Editing a nanobody against a phosphate-binding protein

The target was a protein from Pseudohongiella spirulinae annotated as the substrate-binding component of a phosphate ABC transporter, possibly just one domain of it. The site was a largely helical patch with neighboring loops.

Target sequence: MLITAFLLLQCSQTNAQSNSPVVVVVADASAVTSLSLQQVQDIFLGYSQFFPDGSPVIAVDQPENSESYIEFYASALDMTPAQVRSHWARMTFTGRARPLRSVTNDAALIELLQQDVRIIGYLARRAVNQHIKVVFEP

Starting nanobody sequence: QVQLQESGGGLVQAGGSLRLSCAASGYTDSIAIMGWYRQAPGKEREFVAAIFWDGDTDYADSVKGRFTISRDNAKNTVYLQMNSLKPEDTAVYYCAAAADGPGIYYYWGQGTQVTVSS

Residues were numbered sequentially along each chain, not by an antibody scheme. Nothing was measured: both the structures and the effects on binding came from computation.

At the start, the target's Phe93 lay among nanobody residues Ile33, Phe47, Ala50, Ala96, Ala98 and Tyr106, and its backbone hydrogen-bonded to nanobody Tyr37. In the binding loop CDR2, Asp54 and Asp56 formed salt bridges with target Arg90, and Asp58 with target Arg96. Each design was made by editing the best nanobody so far, the incumbent, and was then compared with it.

The first design combined p.Asp56Glu and p.Tyr59Phe and was predicted to be neutral. Glu56 kept the CDR2 salt bridge to target Arg90, while Phe59, like the tyrosine, only grazed target Arg96. Both edits preserved the local chemistry, which probably explained the tolerance. A bridge also appeared between nanobody Asp100 and target Arg85, but the starting design remained the incumbent.

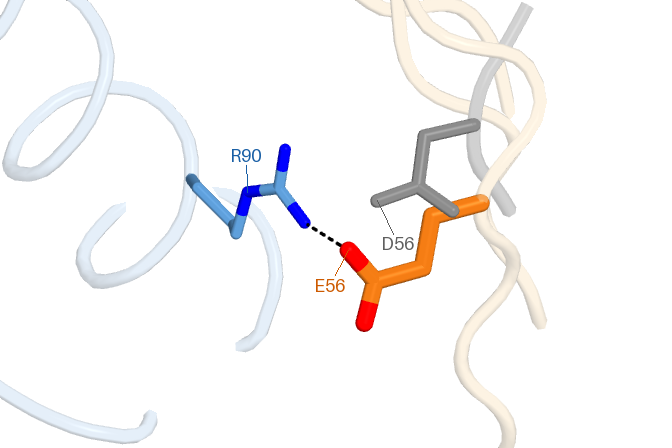
The p.Asp56Glu edit beside target Arg90, with the old side chain in gray, the new one in orange and target residues in blue. Here and below, any dashes link polar atoms that lie close in one sampled model; the discussion ignores those that don't recur across predictions.

With p.Gly35Ser, p.Phe52Leu and p.Asp56Asn, predicted affinity was far lower. The nanobody could not be placed reliably, so only the old contacts offered clues. Gly35 in CDR1 had skimmed target Phe93, Phe52 had rested against target Arg90 and Thr94, and Asp56 had paired with that arginine. Added bulk, a lost ring or a lost charge could each have contributed.

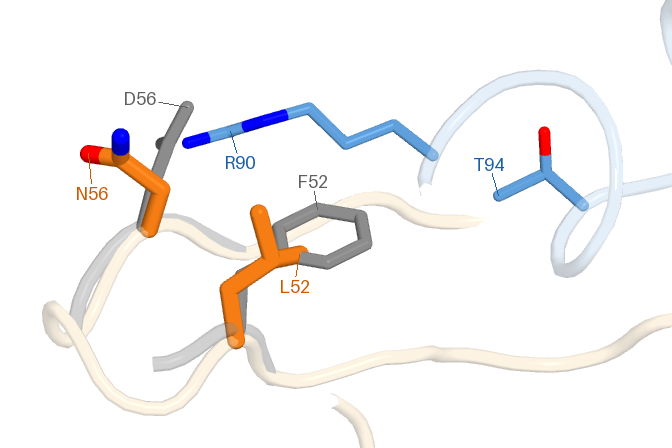
The p.Phe52Leu and p.Asp56Asn edits laid onto the earlier pose, with target Arg90 and Thr94.

The combination of p.Phe52Leu, p.Ala97Arg and p.Ala98Leu was predicted to be strongly deleterious. No dependable binding arrangement emerged. Besides losing the CDR2 ring, this design enlarged two CDR3 alanines near target Phe93 and put a charge on one of them, which may have disturbed that hydrophobic neighborhood.

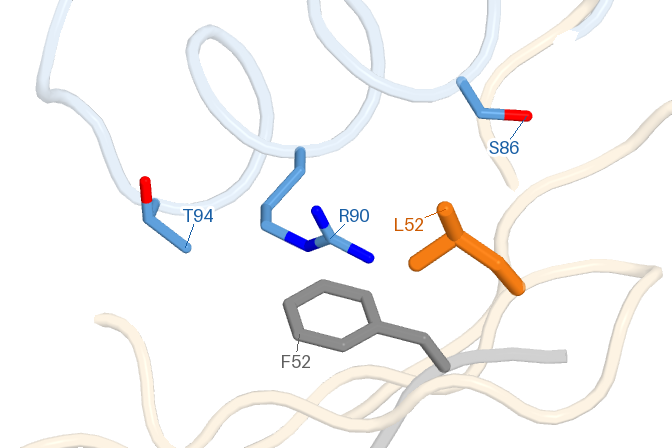
The p.Phe52Leu edit with target Ser86, Arg90 and Thr94.

Next came p.Ser30Arg, p.Ala32Glu, p.Ala98Leu and p.Ala99Gly, which left predicted affinity essentially unchanged. Glu32 in CDR1 made a new hydrogen bond to target Ser86, and Leu98 lay against target Ala89 instead of Phe93. Nanobody positions 30 and 99 still made no lasting contact. Nanobody Ile33 reached target Arg90, but Trp53 in CDR2 left both that arginine and Ser86, so gains and losses may have canceled. The incumbent stayed.

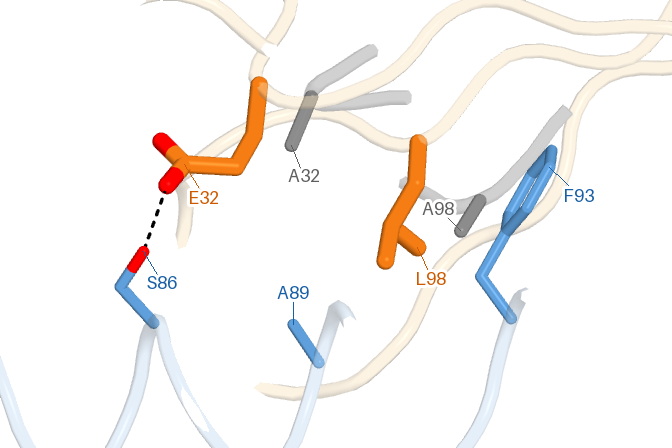
The p.Ala98Leu and p.Ala32Glu edits with target Ser86, Ala89 and Phe93.

For p.Ile33Phe, p.Gly35Tyr and p.Asp58Asn, the predicted effect was strongly negative. The complex had no trustworthy geometry. Ile33 had fitted against target Ala89 and Phe93, and two new CDR1 rings plausibly overfilled that space. Asparagine also lacked the charge with which Asp58 had engaged target Arg96.

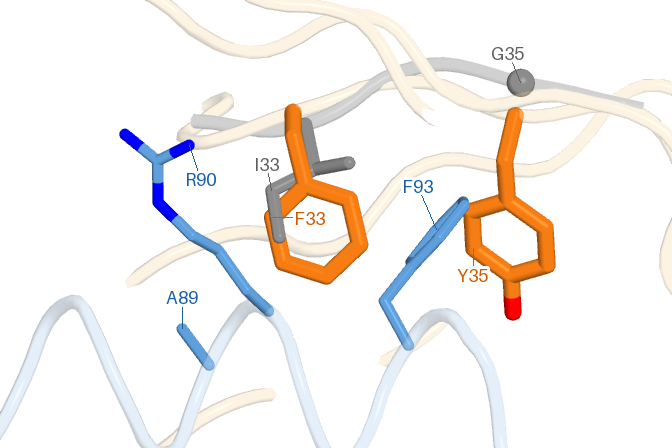
The p.Ile33Phe and p.Gly35Tyr edits superimposed on the earlier pose, with target Ala89, Arg90 and Phe93.

A design carrying p.Ile33Leu, p.Gly35Trp, p.Trp53Tyr and p.Tyr59Gln had much lower predicted affinity. Its placement was uncertain too. A tryptophan where glycine had adjoined target Phe93 suggested crowding, although the design also shrank the Trp53 ring that had covered target Ser86 and Arg90.

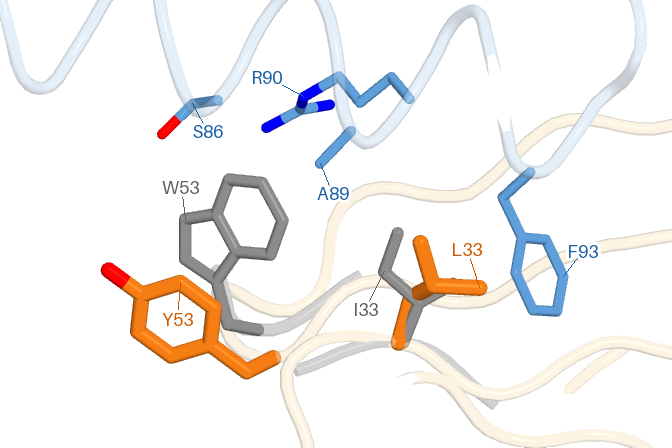
The p.Trp53Tyr and p.Ile33Leu edits laid onto the earlier pose, with target Ser86, Ala89, Arg90 and Phe93.

Pairing p.Phe52Leu with p.Trp53Tyr was predicted to be deleterious. Leu52 still met target Arg90 but no longer Thr94, and Tyr53 made no sustained contact. Nanobody Asp54 lost its bridge to target Arg90 as Asp58 gained one. The smaller side chains seemed to cover the helix less well. Still, a defined complex survived, suggesting that Leu52 alone had not caused the earlier collapses.

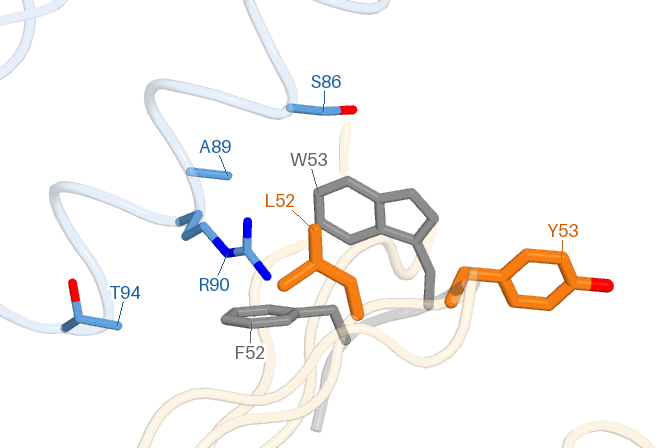
The p.Phe52Leu and p.Trp53Tyr edits with target Ser86, Ala89, Arg90 and Thr94.

Predicted affinity was far lower with p.Gly35Ala and p.Phe52Ile. No convincing complex was found. Alanine added just a methyl group near target Phe93, so either that space was very tight or the branched isoleucine was a poor substitute for a flat ring against target Arg90 and Thr94.

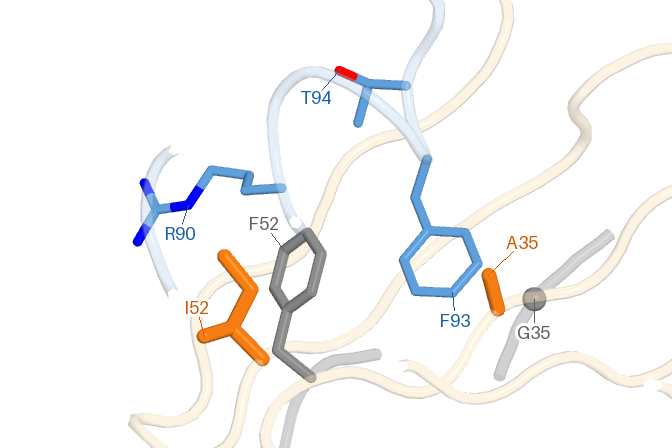
The p.Phe52Ile and p.Gly35Ala edits with target Arg90, Phe93 and Thr94.

The edits p.Gly35Glu, p.Phe52Trp and p.Tyr59Lys together had a large negative predicted effect. The binding mode was unresolved. Glutamate may have forced a charge against target Phe93, tryptophan may have been too wide for the place Phe52 had held, and lysine brought a like charge near target Arg96.

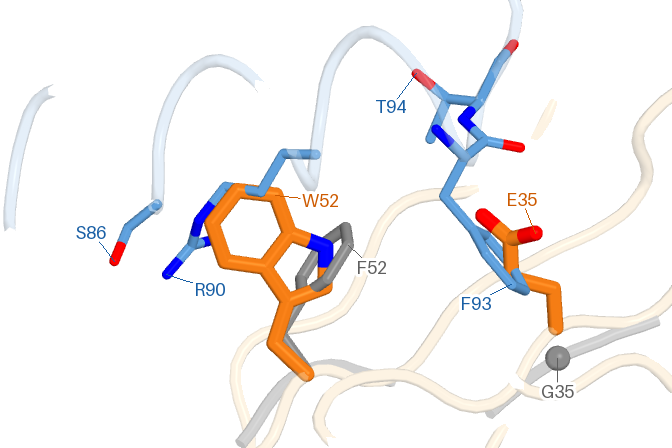
The p.Phe52Trp and p.Gly35Glu edits superimposed on the earlier pose, with target Ser86, Arg90, Phe93 and Thr94.

After p.Phe52Tyr and p.Asp58Glu, predicted affinity was lower. Glu58 preserved the aspartate's contacts with target Thr94 and Arg96. Tyr52 kept target Arg90 but lost Thr94, and neighboring Trp53 slipped off the arginine. Even an added hydroxyl or a longer acid thus seemed enough to unsettle CDR2, despite new contacts from nanobody Ile33 and Asp100.

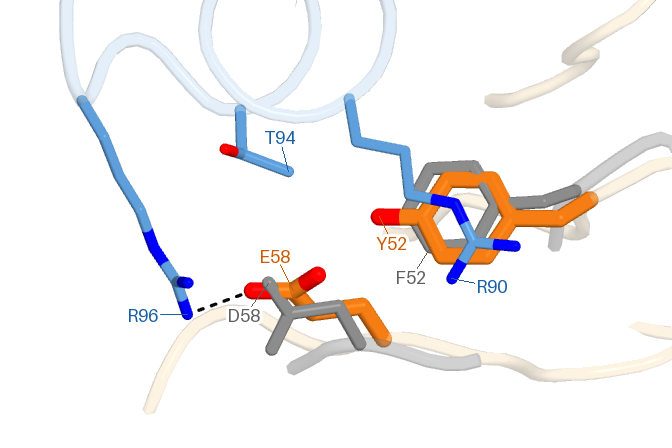
The p.Asp58Glu and p.Phe52Tyr edits with target Arg90, Thr94 and Arg96.

The predicted effect of p.Ile33Val with p.Trp53Tyr was negative. Val33 retained target Phe93 but lost Ala89, while Tyr53 merely brushed target Ser86. Nanobody Tyr37 and Asp100 gained contacts, but shrinking both side chains probably left too much of the helix uncovered.

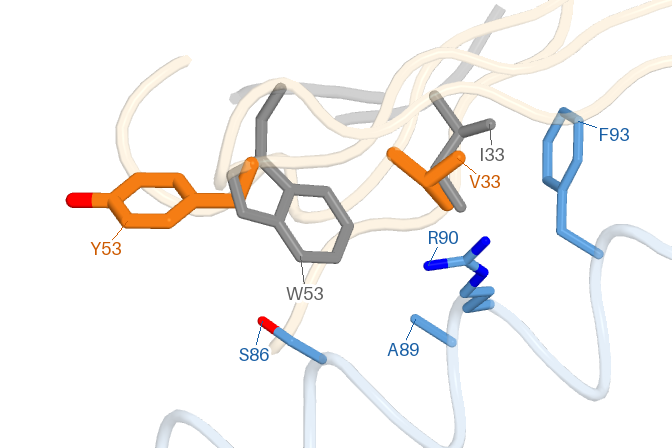
The p.Ile33Val and p.Trp53Tyr edits with target Ser86, Ala89, Arg90 and Phe93.

Together, p.Ile33Leu, p.Gly35Met and p.Phe52Tyr were predicted to be highly deleterious. The nanobody's position could not be established. Tyr52 had previously allowed a defined complex, so suspicion fell on the CDR1 edits beside target Phe93, especially the long methionine in place of glycine.

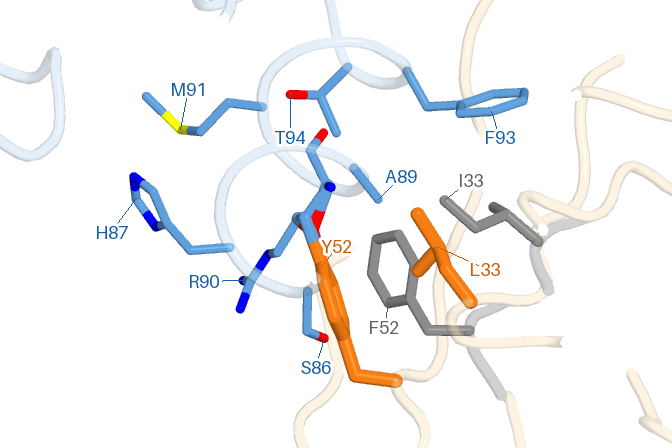
The p.Phe52Tyr and p.Ile33Leu edits with the target stretch that includes Ser86, Arg90, Phe93 and Thr94.

With p.Ala32Glu and p.Tyr106Ile, predicted affinity was higher. Glu32 lightly touched target Ser86 and Ala89, and Ile106 in CDR3 kept the tyrosine's contact with target Phe93. Nanobody Ile104 gained target Thr92 and Ile33 gained target Arg90, while Trp53 withdrew from the helix. The smaller residue at 106 may have let CDR3 settle closer, though neither edit was tested alone. This design became the incumbent.

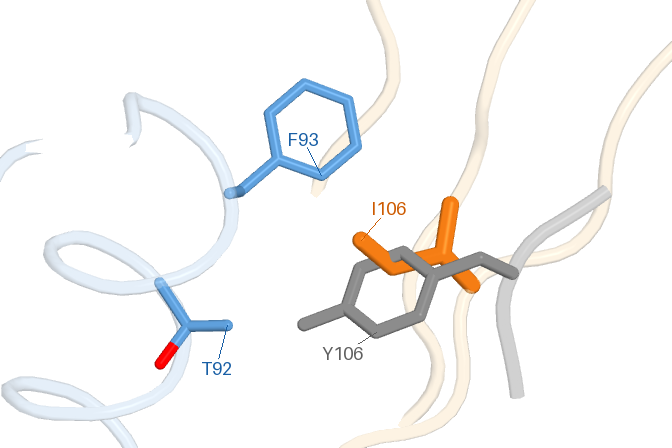
The p.Tyr106Ile edit with target Thr92 and Phe93.

Adding p.Ile33Thr and p.Ala97Gly made predicted affinity much lower. Ile33 had spanned target Ala89, Arg90 and Phe93, whereas the shorter, polar threonine reached only Phe93. Gly97 remained at the fringe of that ring, as the alanine had been. Lost hydrophobic coverage and a looser CDR3 base were both plausible causes.

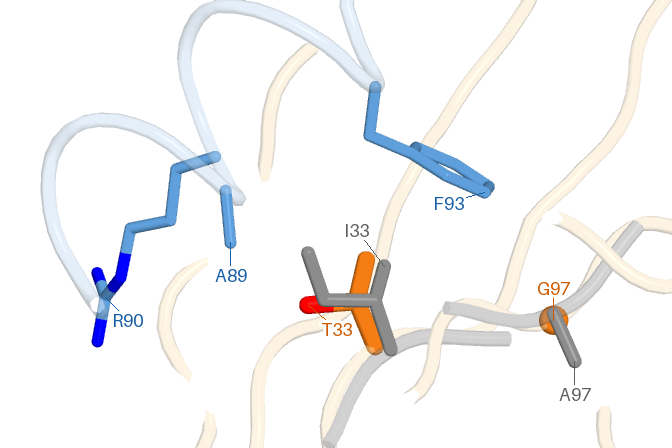
The p.Ile33Thr and p.Ala97Gly edits with target Ala89, Arg90 and Phe93.

The set p.Ile33Asp, p.Asp54Glu and p.Ile104Leu was predicted to be severely deleterious. No reliable structure of the complex resulted. Aspartate put a charge into the nonpolar contact with target Ala89 and Phe93, the likeliest problem. The milder edits lengthened an acid paired with target Arg90 and reshaped a CDR3 side chain nestled among target Trp88, Ala89, Thr92 and Pro99.

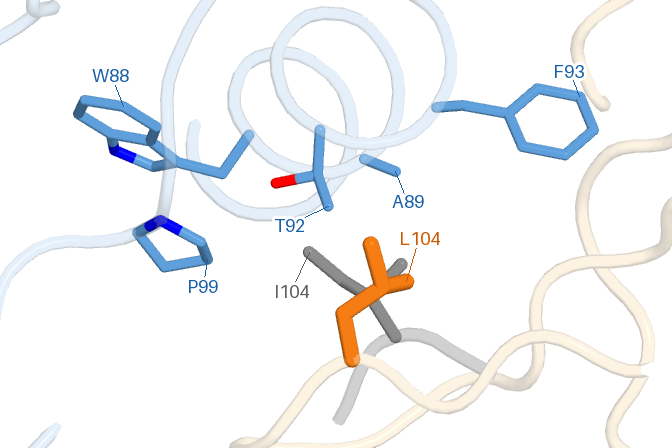
The p.Ile104Leu edit with target Trp88, Ala89, Thr92, Phe93 and Pro99.

For p.Ile33Val, p.Ala98Ile and p.Tyr105Lys, the predicted effect was positive. Val33 gave up target Arg90 but held Ala89 and Phe93, and Ile98 covered both where alanine had met only Phe93. Position 105 stayed clear of the target. Nanobody Gly101 gained a backbone hydrogen bond to target Arg85, and Ile106 left Phe93. Valine had been unhelpful in an earlier pairing, so the larger residue at 98 may have complemented it here. All three edits passed into the new incumbent.

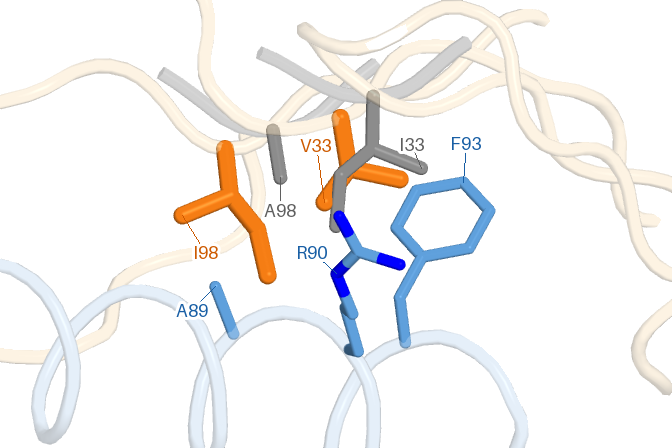
The p.Ile33Val and p.Ala98Ile edits with target Ala89, Arg90 and Phe93.

Introducing p.Val33Glu, p.Gly35Arg, p.Asp58Trp and p.Ala96Thr gave far lower predicted affinity. The model could not settle on a complex. Three edits placed larger, polar or charged groups around target Phe93, and tryptophan removed the acid facing target Arg96. Any of these could have been damaging.

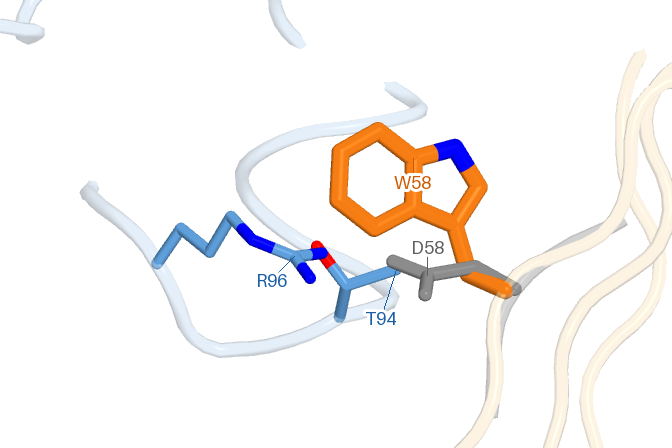
The p.Asp58Trp edit laid onto the earlier pose, with target Thr94 and Arg96.

A design with p.Ser30Arg, p.Asp54Ala, p.Gly101Thr and p.Gly103Val was predicted to be beneficial. Arg30, like the serine, had no persistent contact, and Ala54 gave up the salt bridge to target Arg90. Both CDR3 glycines had hydrogen-bonded to target Arg85 through their backbones, but Thr101 only grazed it and Val103 had no regular partner. Nanobody Ile98 newly reached target Thr92. These contacts did not readily explain the gain, although replacing glycines might have stiffened the loop. The design became the incumbent.

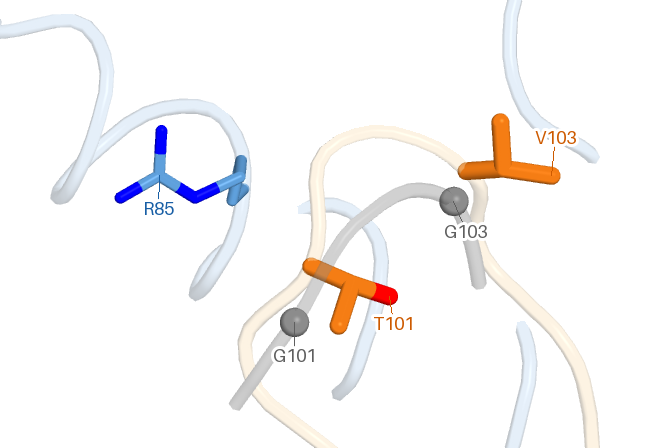
The p.Gly101Thr and p.Gly103Val edits with target Arg85.

That design was the best overall, with a confidently modelled interface and much higher predicted affinity than the start. It carried p.Ser30Arg, p.Ala32Glu, p.Ile33Val, p.Asp54Ala, p.Ala98Ile, p.Gly101Thr, p.Gly103Val, p.Tyr105Lys and p.Tyr106Ile.

Final nanobody sequence: QVQLQESGGGLVQAGGSLRLSCAASGYTDRIEVMGWYRQAPGKEREFVAAIFWAGDTDYADSVKGRFTISRDNAKNTVYLQMNSLKPEDTAVYYCAAIADTPVIKIYWGQGTQVTVSS

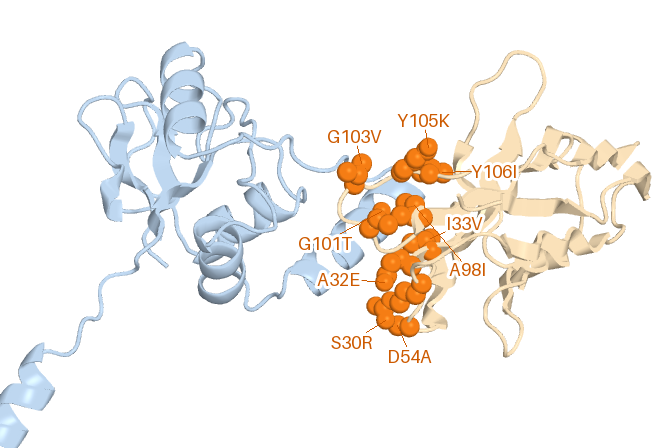
The whole final complex, with the target in pale blue, the nanobody in pale orange and side chains that differ from the start as orange spheres.

The predictions favored a snug hydrophobic pocket for target Phe93, built from nanobody Val33, Tyr37, Phe47, Ala50, Ala96 and Ile98, with Tyr37 also bonding to the target backbone. Branched nonpolar side chains at nanobody positions 98, 104 and 106 covered target Thr92 and its surroundings, and Phe52 lay against target Arg90. Acids suited the polar rim: nanobody Asp56, Asp58 and Asp100 paired with target Arg90, Arg96 and Arg85, respectively, and Glu32 hydrogen-bonded to target Ser86. The bridge from nanobody Asp54 appeared dispensable.

The predictions disfavored polar or charged residues at nanobody position 33 and any replacement tried for Gly35 or Phe52, although these edits always came with others. Every design that altered Gly35 lost its defined complex. Overall, the models favored leaving room for target Phe93, enclosing it with well-fitted nonpolar side chains and keeping acids at the edge, facing the arginines.